The binder covered a patch of helix, strand and connecting loop on the target, a YCII-related domain-containing protein from Helicobacter. The binder was a nanobody (VHH) of 121 residues, numbered sequentially along its chain rather than by an antibody scheme. All structures and outcomes here were model predictions, and experiments might show something different.

Target sequence: MANLFIIEVNYTASLEVIDSIVGEHRAYLAKGYEQGFLLASGPRNPKTGGIIIGRFPSLESVQEFTKNDPYNLKNAATYNIIEFSPVLHNEAINGFCGK

Starting binder sequence: QVQLVESGGGLVQAGGSLRLSCAASGFTIKSANQAWYRQAPGKEREWVAAIYANGGSTRYADSVKGRFTISRDNAKNTVYLQMNSLKPEDTAVYYCNVNLWESSTNQEIYWGQGTQVTVSA

Modelled complex:
């Protein structure tokens, strides 16, 4: 059973700058959804950043994934990574959690 | 301690050139991405250019493409911004920054204090 990762995206630029990048960011994330790494993502409330939830083989692979995020490419955000074991989860995501 | 110190700003006439430096200590610039931002009076900071750890590739804002060049000298641990064909619209405080993994799970941003560039008509 692979662990899940929460990637906290913390904006370090203004929302105007963030909004100018968000299209490219979402296009980058679309690749992660297509490849099966990503479960869900979106902006936080309040809009100080975003959350990305996915499965990855290691912490290092999460860091590698963030390198090519357009927010990272412009140093417009920083990342905090939280790894957890999904010992309890909704059955709708059994396939994602490797049941 | 991570520190970034910008220098090389000043007053220059339109059409002129300046070279900004961002001297880094507390980390190795080759291992991280660095960016230049600028902030004109009454405006928000805007991204200008970046240089990346992975092979040192570069990107530029459309407003500066062809006029500005970001580079680095790994031996001096310093990032540069060569600014040519300067326009009054380039007048701003220029900042460099870096995002560093302070642990395997936490990334932090560090900014320099900035250097003033003033381009007279």
């Amino acid at each position: 059973m692979a662990n899940l990762f929460i990637i906290e995206v913390n904006y370090t630029a203004s929302l105007e700058v963030i909004d100018s990048i968000v299209g490219e960011h979402r296009a980058y994330l679309a690749k992660g959804y297509e490849q099966g790494f990503l479960l869900a993502s979106g902006p936080r409330n309040p809009k100080t950043g975003g959350i990305i939830i996915g499965r990855f083989p290691s912490l290092e692979s999460v860091q590698e994934f963030t390198k090519n995020d357009p927010y990272n490419l412009k140093n417009a955000a920083t990342y905090n990574i939280i790894e957890f074991s999904p010992v309890l989860h909704n059955e709708a995501i059994n396939g994602f959690c490797g049941k | 301690q991570v520190q970034l110190v910008e220098s090389g700003g000043g007053l220059v006439q339109a059409g002129g050139s300046l070279r900004l430096s961002c001297a880094a200590s507390g980390f190795t610039i080759k291992s991280a991405n660095q960016a230049w931002y600028r902030q004109a009076p009454g405006k928000e900071r805007e991204w200008v250019a970046a240089i990346y750890a992975n092979g040192g590739s570069t990107r530029y804002a459309d407003s500066v493409k062809g006029r500005f060049t970001i580079s680095r000298d790994n031996a001096k641990n310093t990032v540069y911004l060569q600014m040519n064909s300067l326009k009054p619209e380039d007048t701003a405080v220029y900042y460099c920054n870096v995002n560093l993994w302070e642990s395997s799970t936490n990334q932090e941003i560090y900014w320099g204090q900035g250097t003033q560039v003033t381009v007279s008509a």

In the starting model, the binder's CDR3 lay along target strand residues T78, Y79 and I81 and reached the helical L59 and Q63. CDR1, CDR2 and part of the framework gathered around target L73, K74 and N75. Each round edited the running best, initially this starting design, and was compared with it.

## Round 1: S103Q

S103Q lengthened a CDR3 serine that only grazed target Q63. In predicted binding, the advantage went to the running best by a wide margin. The variant could not be placed on the target with confidence and was dropped. So faint an original contact did not explain the loss.

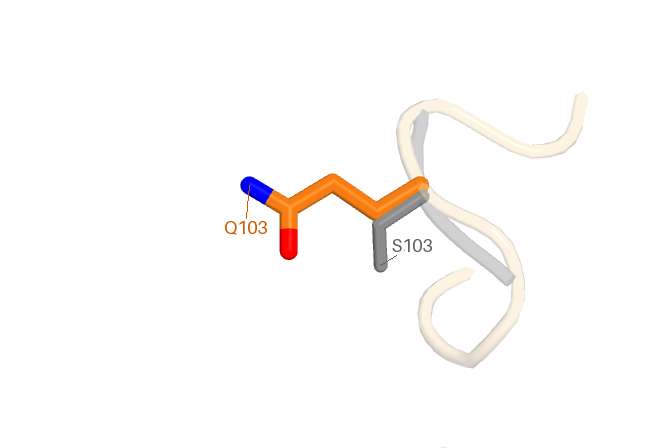
Close-up of S103Q, with no target residue near enough to draw; in the close-ups, old side chains are gray, new ones orange and target residues blue. The close-ups each come from a single predicted structure, whose polar contacts are dashed; the text counts only contacts that most of the models share.

## Round 2: Q107L

Q107L changed a CDR3 glutamine that packed against target T78 and Y79. It hydrogen-bonded to the Y79 backbone through both its own backbone and its side chain. The variant was predicted to bind far less tightly than the running best and had no reliable pose. Leucine has no side-chain amide, so it may have been a poor match for the polar edge of the target strand.

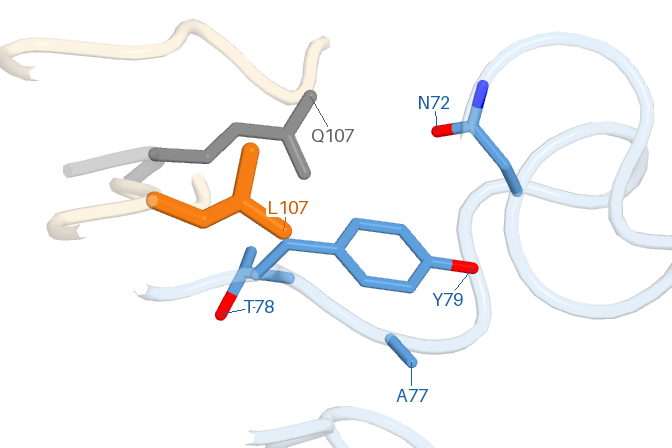
Q107L laid onto the earlier design's pose, with target N72, A77, T78 and Y79.

## Round 3: Q107I

Q107I put isoleucine in place of the same glutamine beside target T78 and Y79. The variant's modelled binding fell far short of the running best, again without a dependable pose. Isoleucine usually suits strands, so the two results together suggested that this site favored glutamine's polar tip or unbranched reach. Q107 stayed.

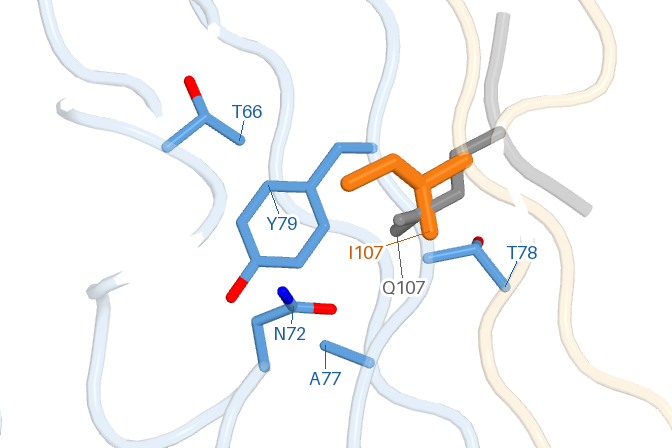
Q107I with target T66, N72, A77, T78 and Y79.

## Round 4: Y52W/V98L/T105S

Y52W/V98L/T105S altered CDR2 and CDR3. Binder Y52 packed on target L73 and hydrogen-bonded to its backbone, while V98 brushed N75. Binder T105 packed on target L59 and I81 and shared a backbone hydrogen bond with I81.

Predicted binding was greatly diminished, and no convincing pose emerged. Tryptophan lacks the tyrosine hydroxyl, and serine lacks the methyl group that could meet the two aliphatic target residues. Either loss might have mattered, but the edits were not tested separately.

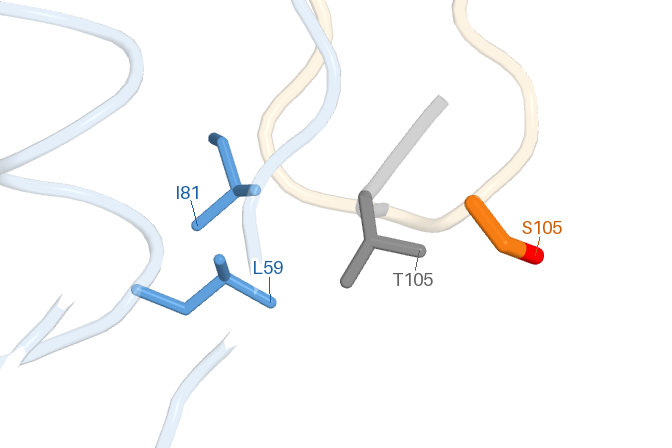
T105S laid onto the earlier design's pose, with target L59 and I81.

## Round 5: N33H/A35H/V98F

N33H/A35H/V98F changed binder residues surrounding target N75. In CDR1, N33 hydrogen-bonded to it through the backbone and A35 packed against it, while V98 in CDR3 made only glancing contact.

After these edits, the binder was expected to bind much more loosely, and its placement was uncertain. The new rings may together have crowded the space that held N75. The set was discarded.

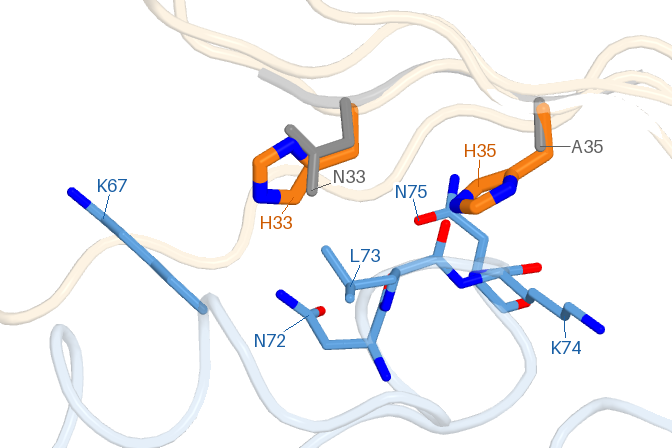
N33H and A35H laid onto the earlier design's pose, with target K67, N72, L73, K74 and N75.

## Round 6: R59G

R59G removed a CDR2 arginine that formed a salt bridge with target E24 but also lay close to the positive charge of target K74. The edit brought an improvement in predicted binding, and the variant became the running best.

G59 made no lasting contact, and the hydrogen bond from binder Y52 to the target L73 backbone also disappeared. Relief of the repulsion with K74 may have outweighed these losses, although glycine could also have helped by loosening the backbone.

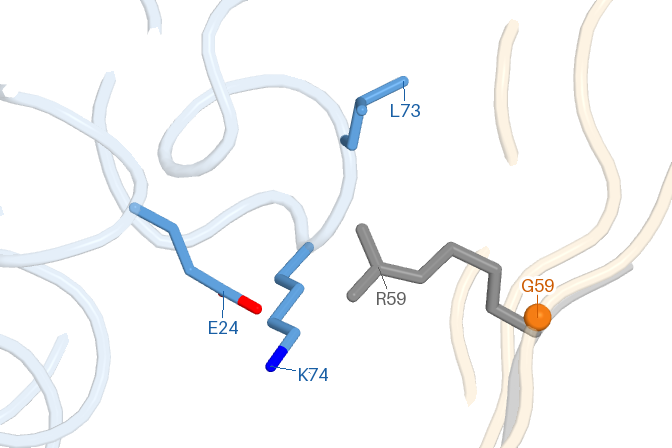
R59G with target E24, L73 and K74.

## Round 7: A50D

A50D introduced an acid at a CDR2 alanine that lay just within reach of target L73. On predicted binding, the running best had the advantage and was retained.

D50 packed against target L73 and K74 but formed no salt bridge with the lysine. The added contact probably did not repay the cost of stripping water from a carboxylate beside a leucine.

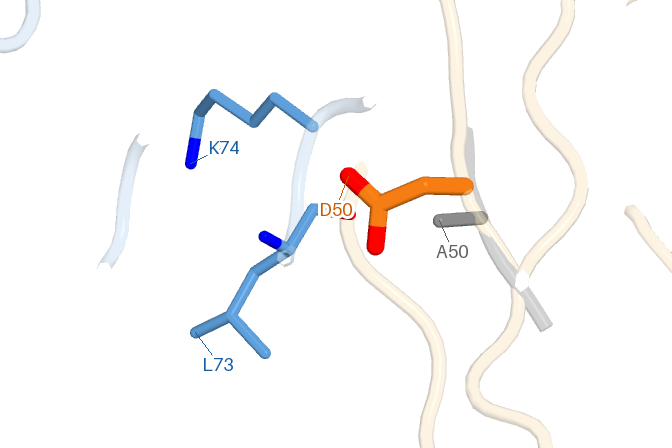
A50D with target L73 and K74.

## Round 8: Q34I/N99L/N106T

Q34I/N99L/N106T combined edits in CDR1 and CDR3. Binder Q34 skimmed target N75, N99 packed on N75 and hydrogen-bonded to the A77 backbone, and N106 lightly touched Y79 and N80. The variant was predicted to bind more tightly than the running best, and all three edits were carried forward.

I34 remained marginal to the interface. L99 kept the packing on target N75 but gave up the bond to A77, while T106 gained a hydrogen bond to target N80. That new bond, leucine's nonpolar surface or the strand preference of isoleucine and threonine could each have contributed, and none could be singled out.

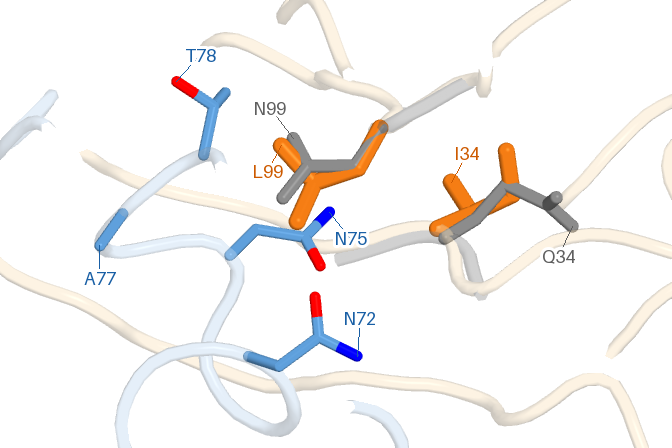
N99L and Q34I with target N72, N75, A77 and T78.

## Round 9: N33R/Y52N/T105Y

N33R/Y52N/T105Y touched every CDR. Binder N33 had a backbone hydrogen bond to target N75, Y52 packed on L73, and T105 sat against L59 and I81, pairing with the I81 backbone.

The variant heavily underperformed the running best in computed binding and yielded no trustworthy pose. Asparagine may have left target L73 poorly covered, or tyrosine may have been too large for the threonine's site. The arginine's share of the loss was unknown.

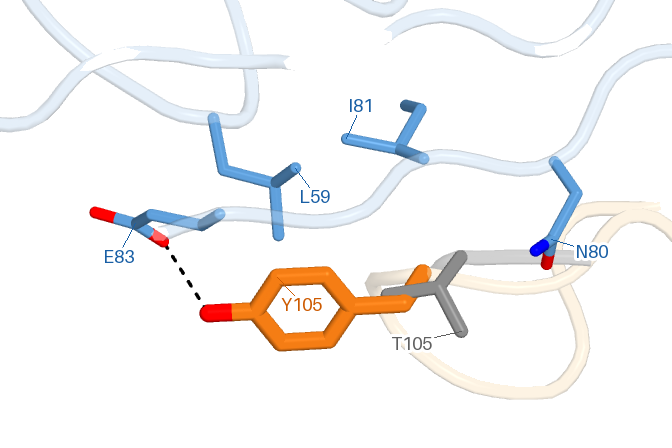
T105Y with target L59, N80, I81 and E83.

## Round 10: I34T/A35P/I109Y

I34T/A35P/I109Y replaced binder I34, at the fringe of target N75, and A35, which packed on it. It also replaced I109 in CDR3, which rested on target T12 and T78.

Modelled binding was sharply reduced, with no well-defined pose. Proline removes a backbone hydrogen-bond donor and could have distorted the binder strand facing N75. Tyrosine might also have overfilled the site by the target threonines. None of the edits was kept.

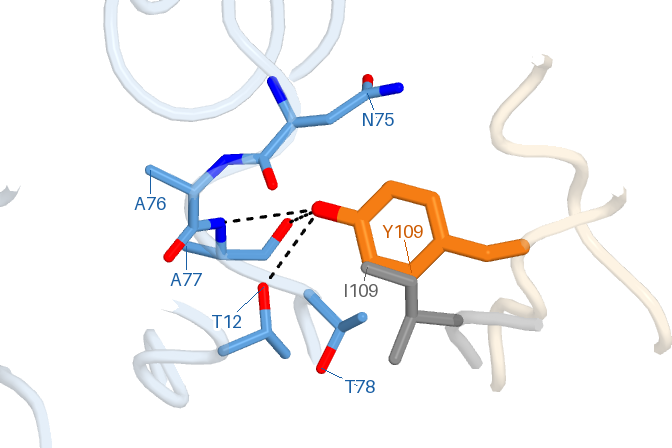
I109Y with target T12, N75, A76, A77 and T78.

## Round 11: N54G/G59R/S104K

N54G/G59R/S104K changed two CDR2 residues that had no persistent target contact, restoring the original arginine at one of them. The CDR3 residue S104 hydrogen-bonded through its backbone to target Q63. After these edits, the binder was expected to bind more tightly, and it became the running best.

K104 kept that bond, packed on target L59 and formed a salt bridge with E60. Lysine suited this helix face, offering a hydrocarbon stem to the leucine and a positive tip to the glutamate. It was the most plausible source of the gain, though it was not tested alone.

Neither G54 nor R59 engaged the target steadily. The restored arginine showed neither its earlier bridge to E24 nor its approach to K74, so any penalty it carried seemed to depend on context.

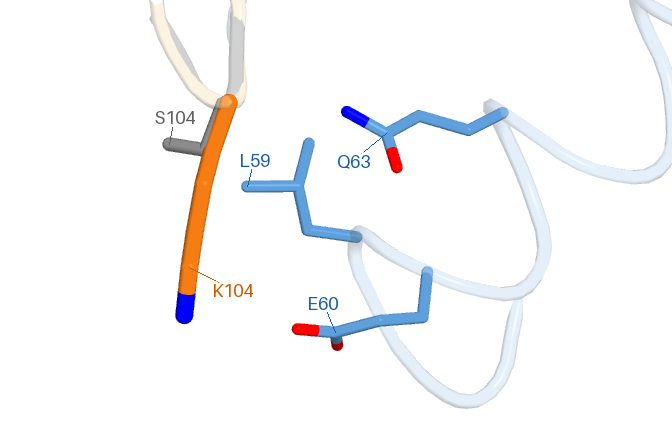
S104K with target L59, E60 and Q63.

## Round 12: N33H/L99V/W101L

N33H/L99V/W101L altered binder N33, whose backbone bonded to target N75, and two CDR3 residues. L99 by now packed on both target N72 and N75, and W101 lay against Q63 and I81.

The result was a steep decline in predicted binding, and the model settled on no clear pose. Both CDR3 side chains stayed hydrophobic but shrank, so they may have stopped short of their partners. A contribution from H33 could not be excluded.

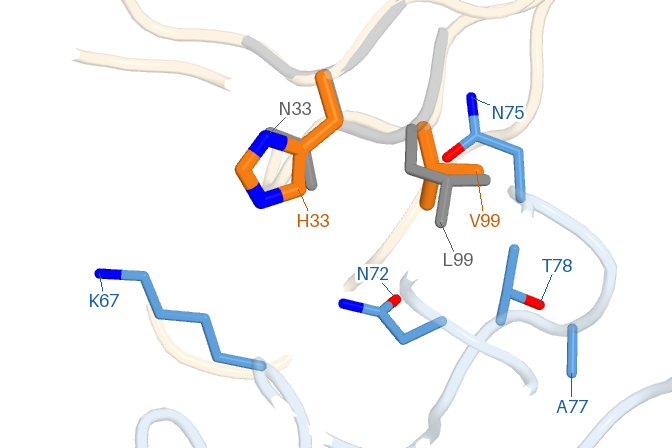
N33H and L99V laid onto the earlier design's pose, with target K67, N72, N75, A77 and T78.

## Round 13: S103T

S103T added a methyl group to the CDR3 serine at the margin of target Q63. Predicted binding was about tied with the running best, which stayed in place.

T103 made no consistent target contact. Set beside round 1, this suggested that a small hydroxyl side chain was tolerated here and the longer glutamine was not, perhaps because of loop shape. The two were, however, tested in different backgrounds.

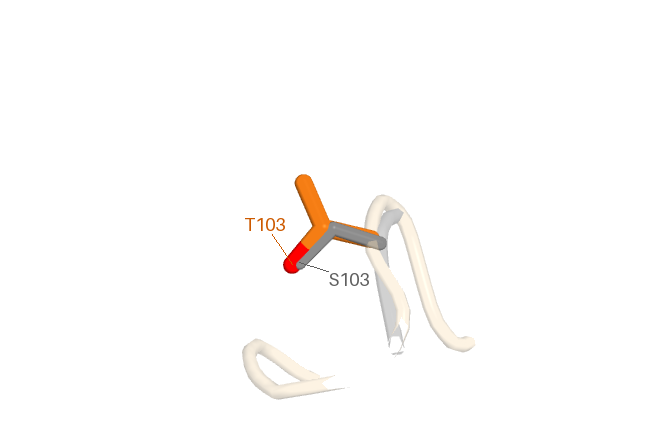
S103T, with no target residue near enough to draw.

## Round 14: N33T/W101E/E108Q

N33T/W101E/E108Q replaced binder N33, backbone-bonded to target N75, and W101, packed on Q63 and I81. It also neutralized E108, a CDR3 residue that grazed target T78. The variant was predicted to bind far less tightly than the running best and was set aside.

T33 preserved the backbone bond and Q108 still grazed T78, but E101 lost the tryptophan's packing and only brushed target K67. Elsewhere, binder Q107 gained a hydrogen bond to target N72, and framework E44 lost contact with target S14. Removal of the large ring was the likeliest cause, consistent with round 12, although neither round isolated it.

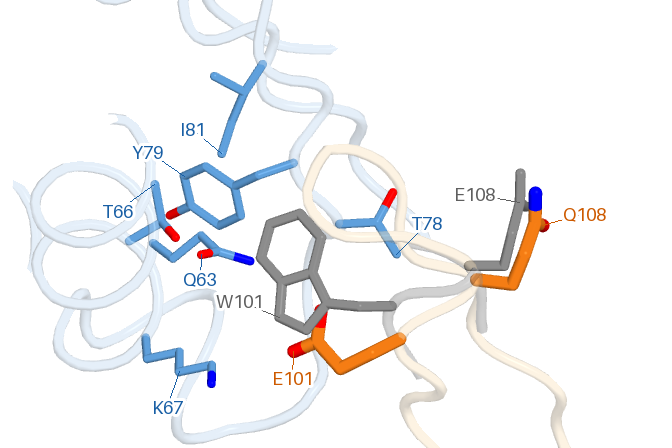
W101E and E108Q with target Q63, T66, K67, T78, Y79 and I81.

## Round 15: Y52K/V98E/E108S

Y52K/V98E/E108S replaced binder Y52, which packed on target L73 and had regained its hydrogen bond to that backbone. V98 and E108 had only slight contact with target N75 and T78, respectively.

The variant's predicted binding lagged far behind the running best, and its pose was unresolved. Lysine removed the ring covering L73, while glutamate put a charge at a position that may have faced the binder's core. Either could have been responsible.

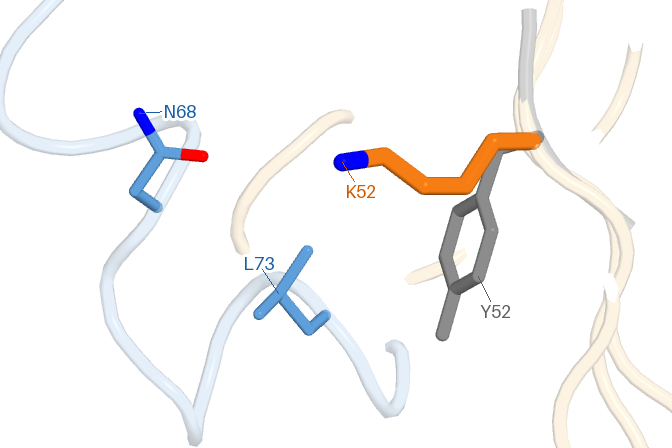
Y52K laid onto the earlier design's pose, with target N68 and L73.

## Round 16: Y52W/V98Y/S103G

Y52W/V98Y/S103G changed the binder tyrosine that packed on and bonded to target L73, along with V98 and S103, which lightly touched target N75 and Q63. Predicted binding was greatly weakened, and the edits were not kept.

The binder adopted a different pose. W52 hydrogen-bonded to the backbone of target Q35 and packed on G36, F37 and R55, while Y98 had no stable contact and G103 skimmed target N68. These contacts reflected a relocated binder, suggesting that the edits together had spoiled the original fit.

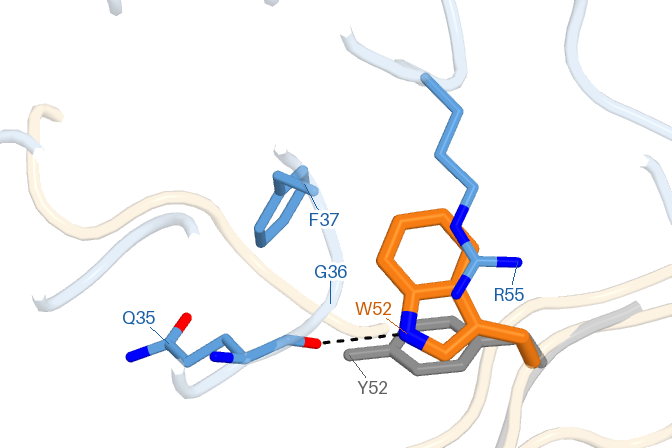
Y52W with target Q35, G36, F37 and R55, the old binder being laid onto the new pose.

## What the target favored

The best design overall came from round 11 and differed from the start by Q34I/N54G/N99L/S104K/N106T. It was predicted to bind far better than the starting design, with a confidently modelled interface.

Final binder sequence: QVQLVESGGGLVQAGGSLRLSCAASGFTIKSANIAWYRQAPGKEREWVAAIYAGGGSTRYADSVKGRFTISRDNAKNTVYLQMNSLKPEDTAVYYCNVLLWESKTTQEIYWGQGTQVTVSA

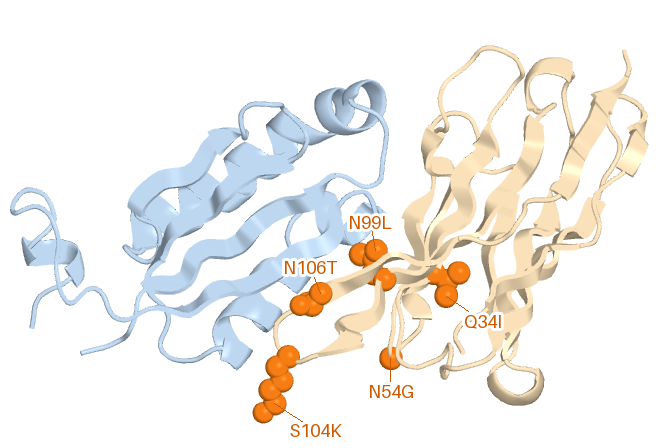
The whole final complex, with the target pale blue, the binder pale orange and side chains that differ from the start as orange spheres.

Along the target strand, the predictions favored a CDR3 that paired its backbone with Y79 and I81, using compact T105 and polar Q107. Binder T106 offered a hydroxyl to target N80, and I109 covered T12 and T78. At the helix, the favored design placed the broad ring of W101 on target Q63 and I81, and the long, positive K104 beside L59 and E60.

Target N75 was enclosed by the backbone of binder N33, small A35, hydrogen-bonding N97 and nonpolar L99. Binder aromatics held the neighboring residues, with Y52 on L73 and framework Y37 and W47 on K74.

Among single edits, the predictions disfavored branched hydrocarbons at binder position 107, glutamine at 103 and aspartate at 50. Positive charge close to target K74 also appeared costly. Less certainly, because the evidence came from combined edits, they argued against replacing binder Y52, V98 or T105, shrinking W101, or crowding target N75 with bulky rings.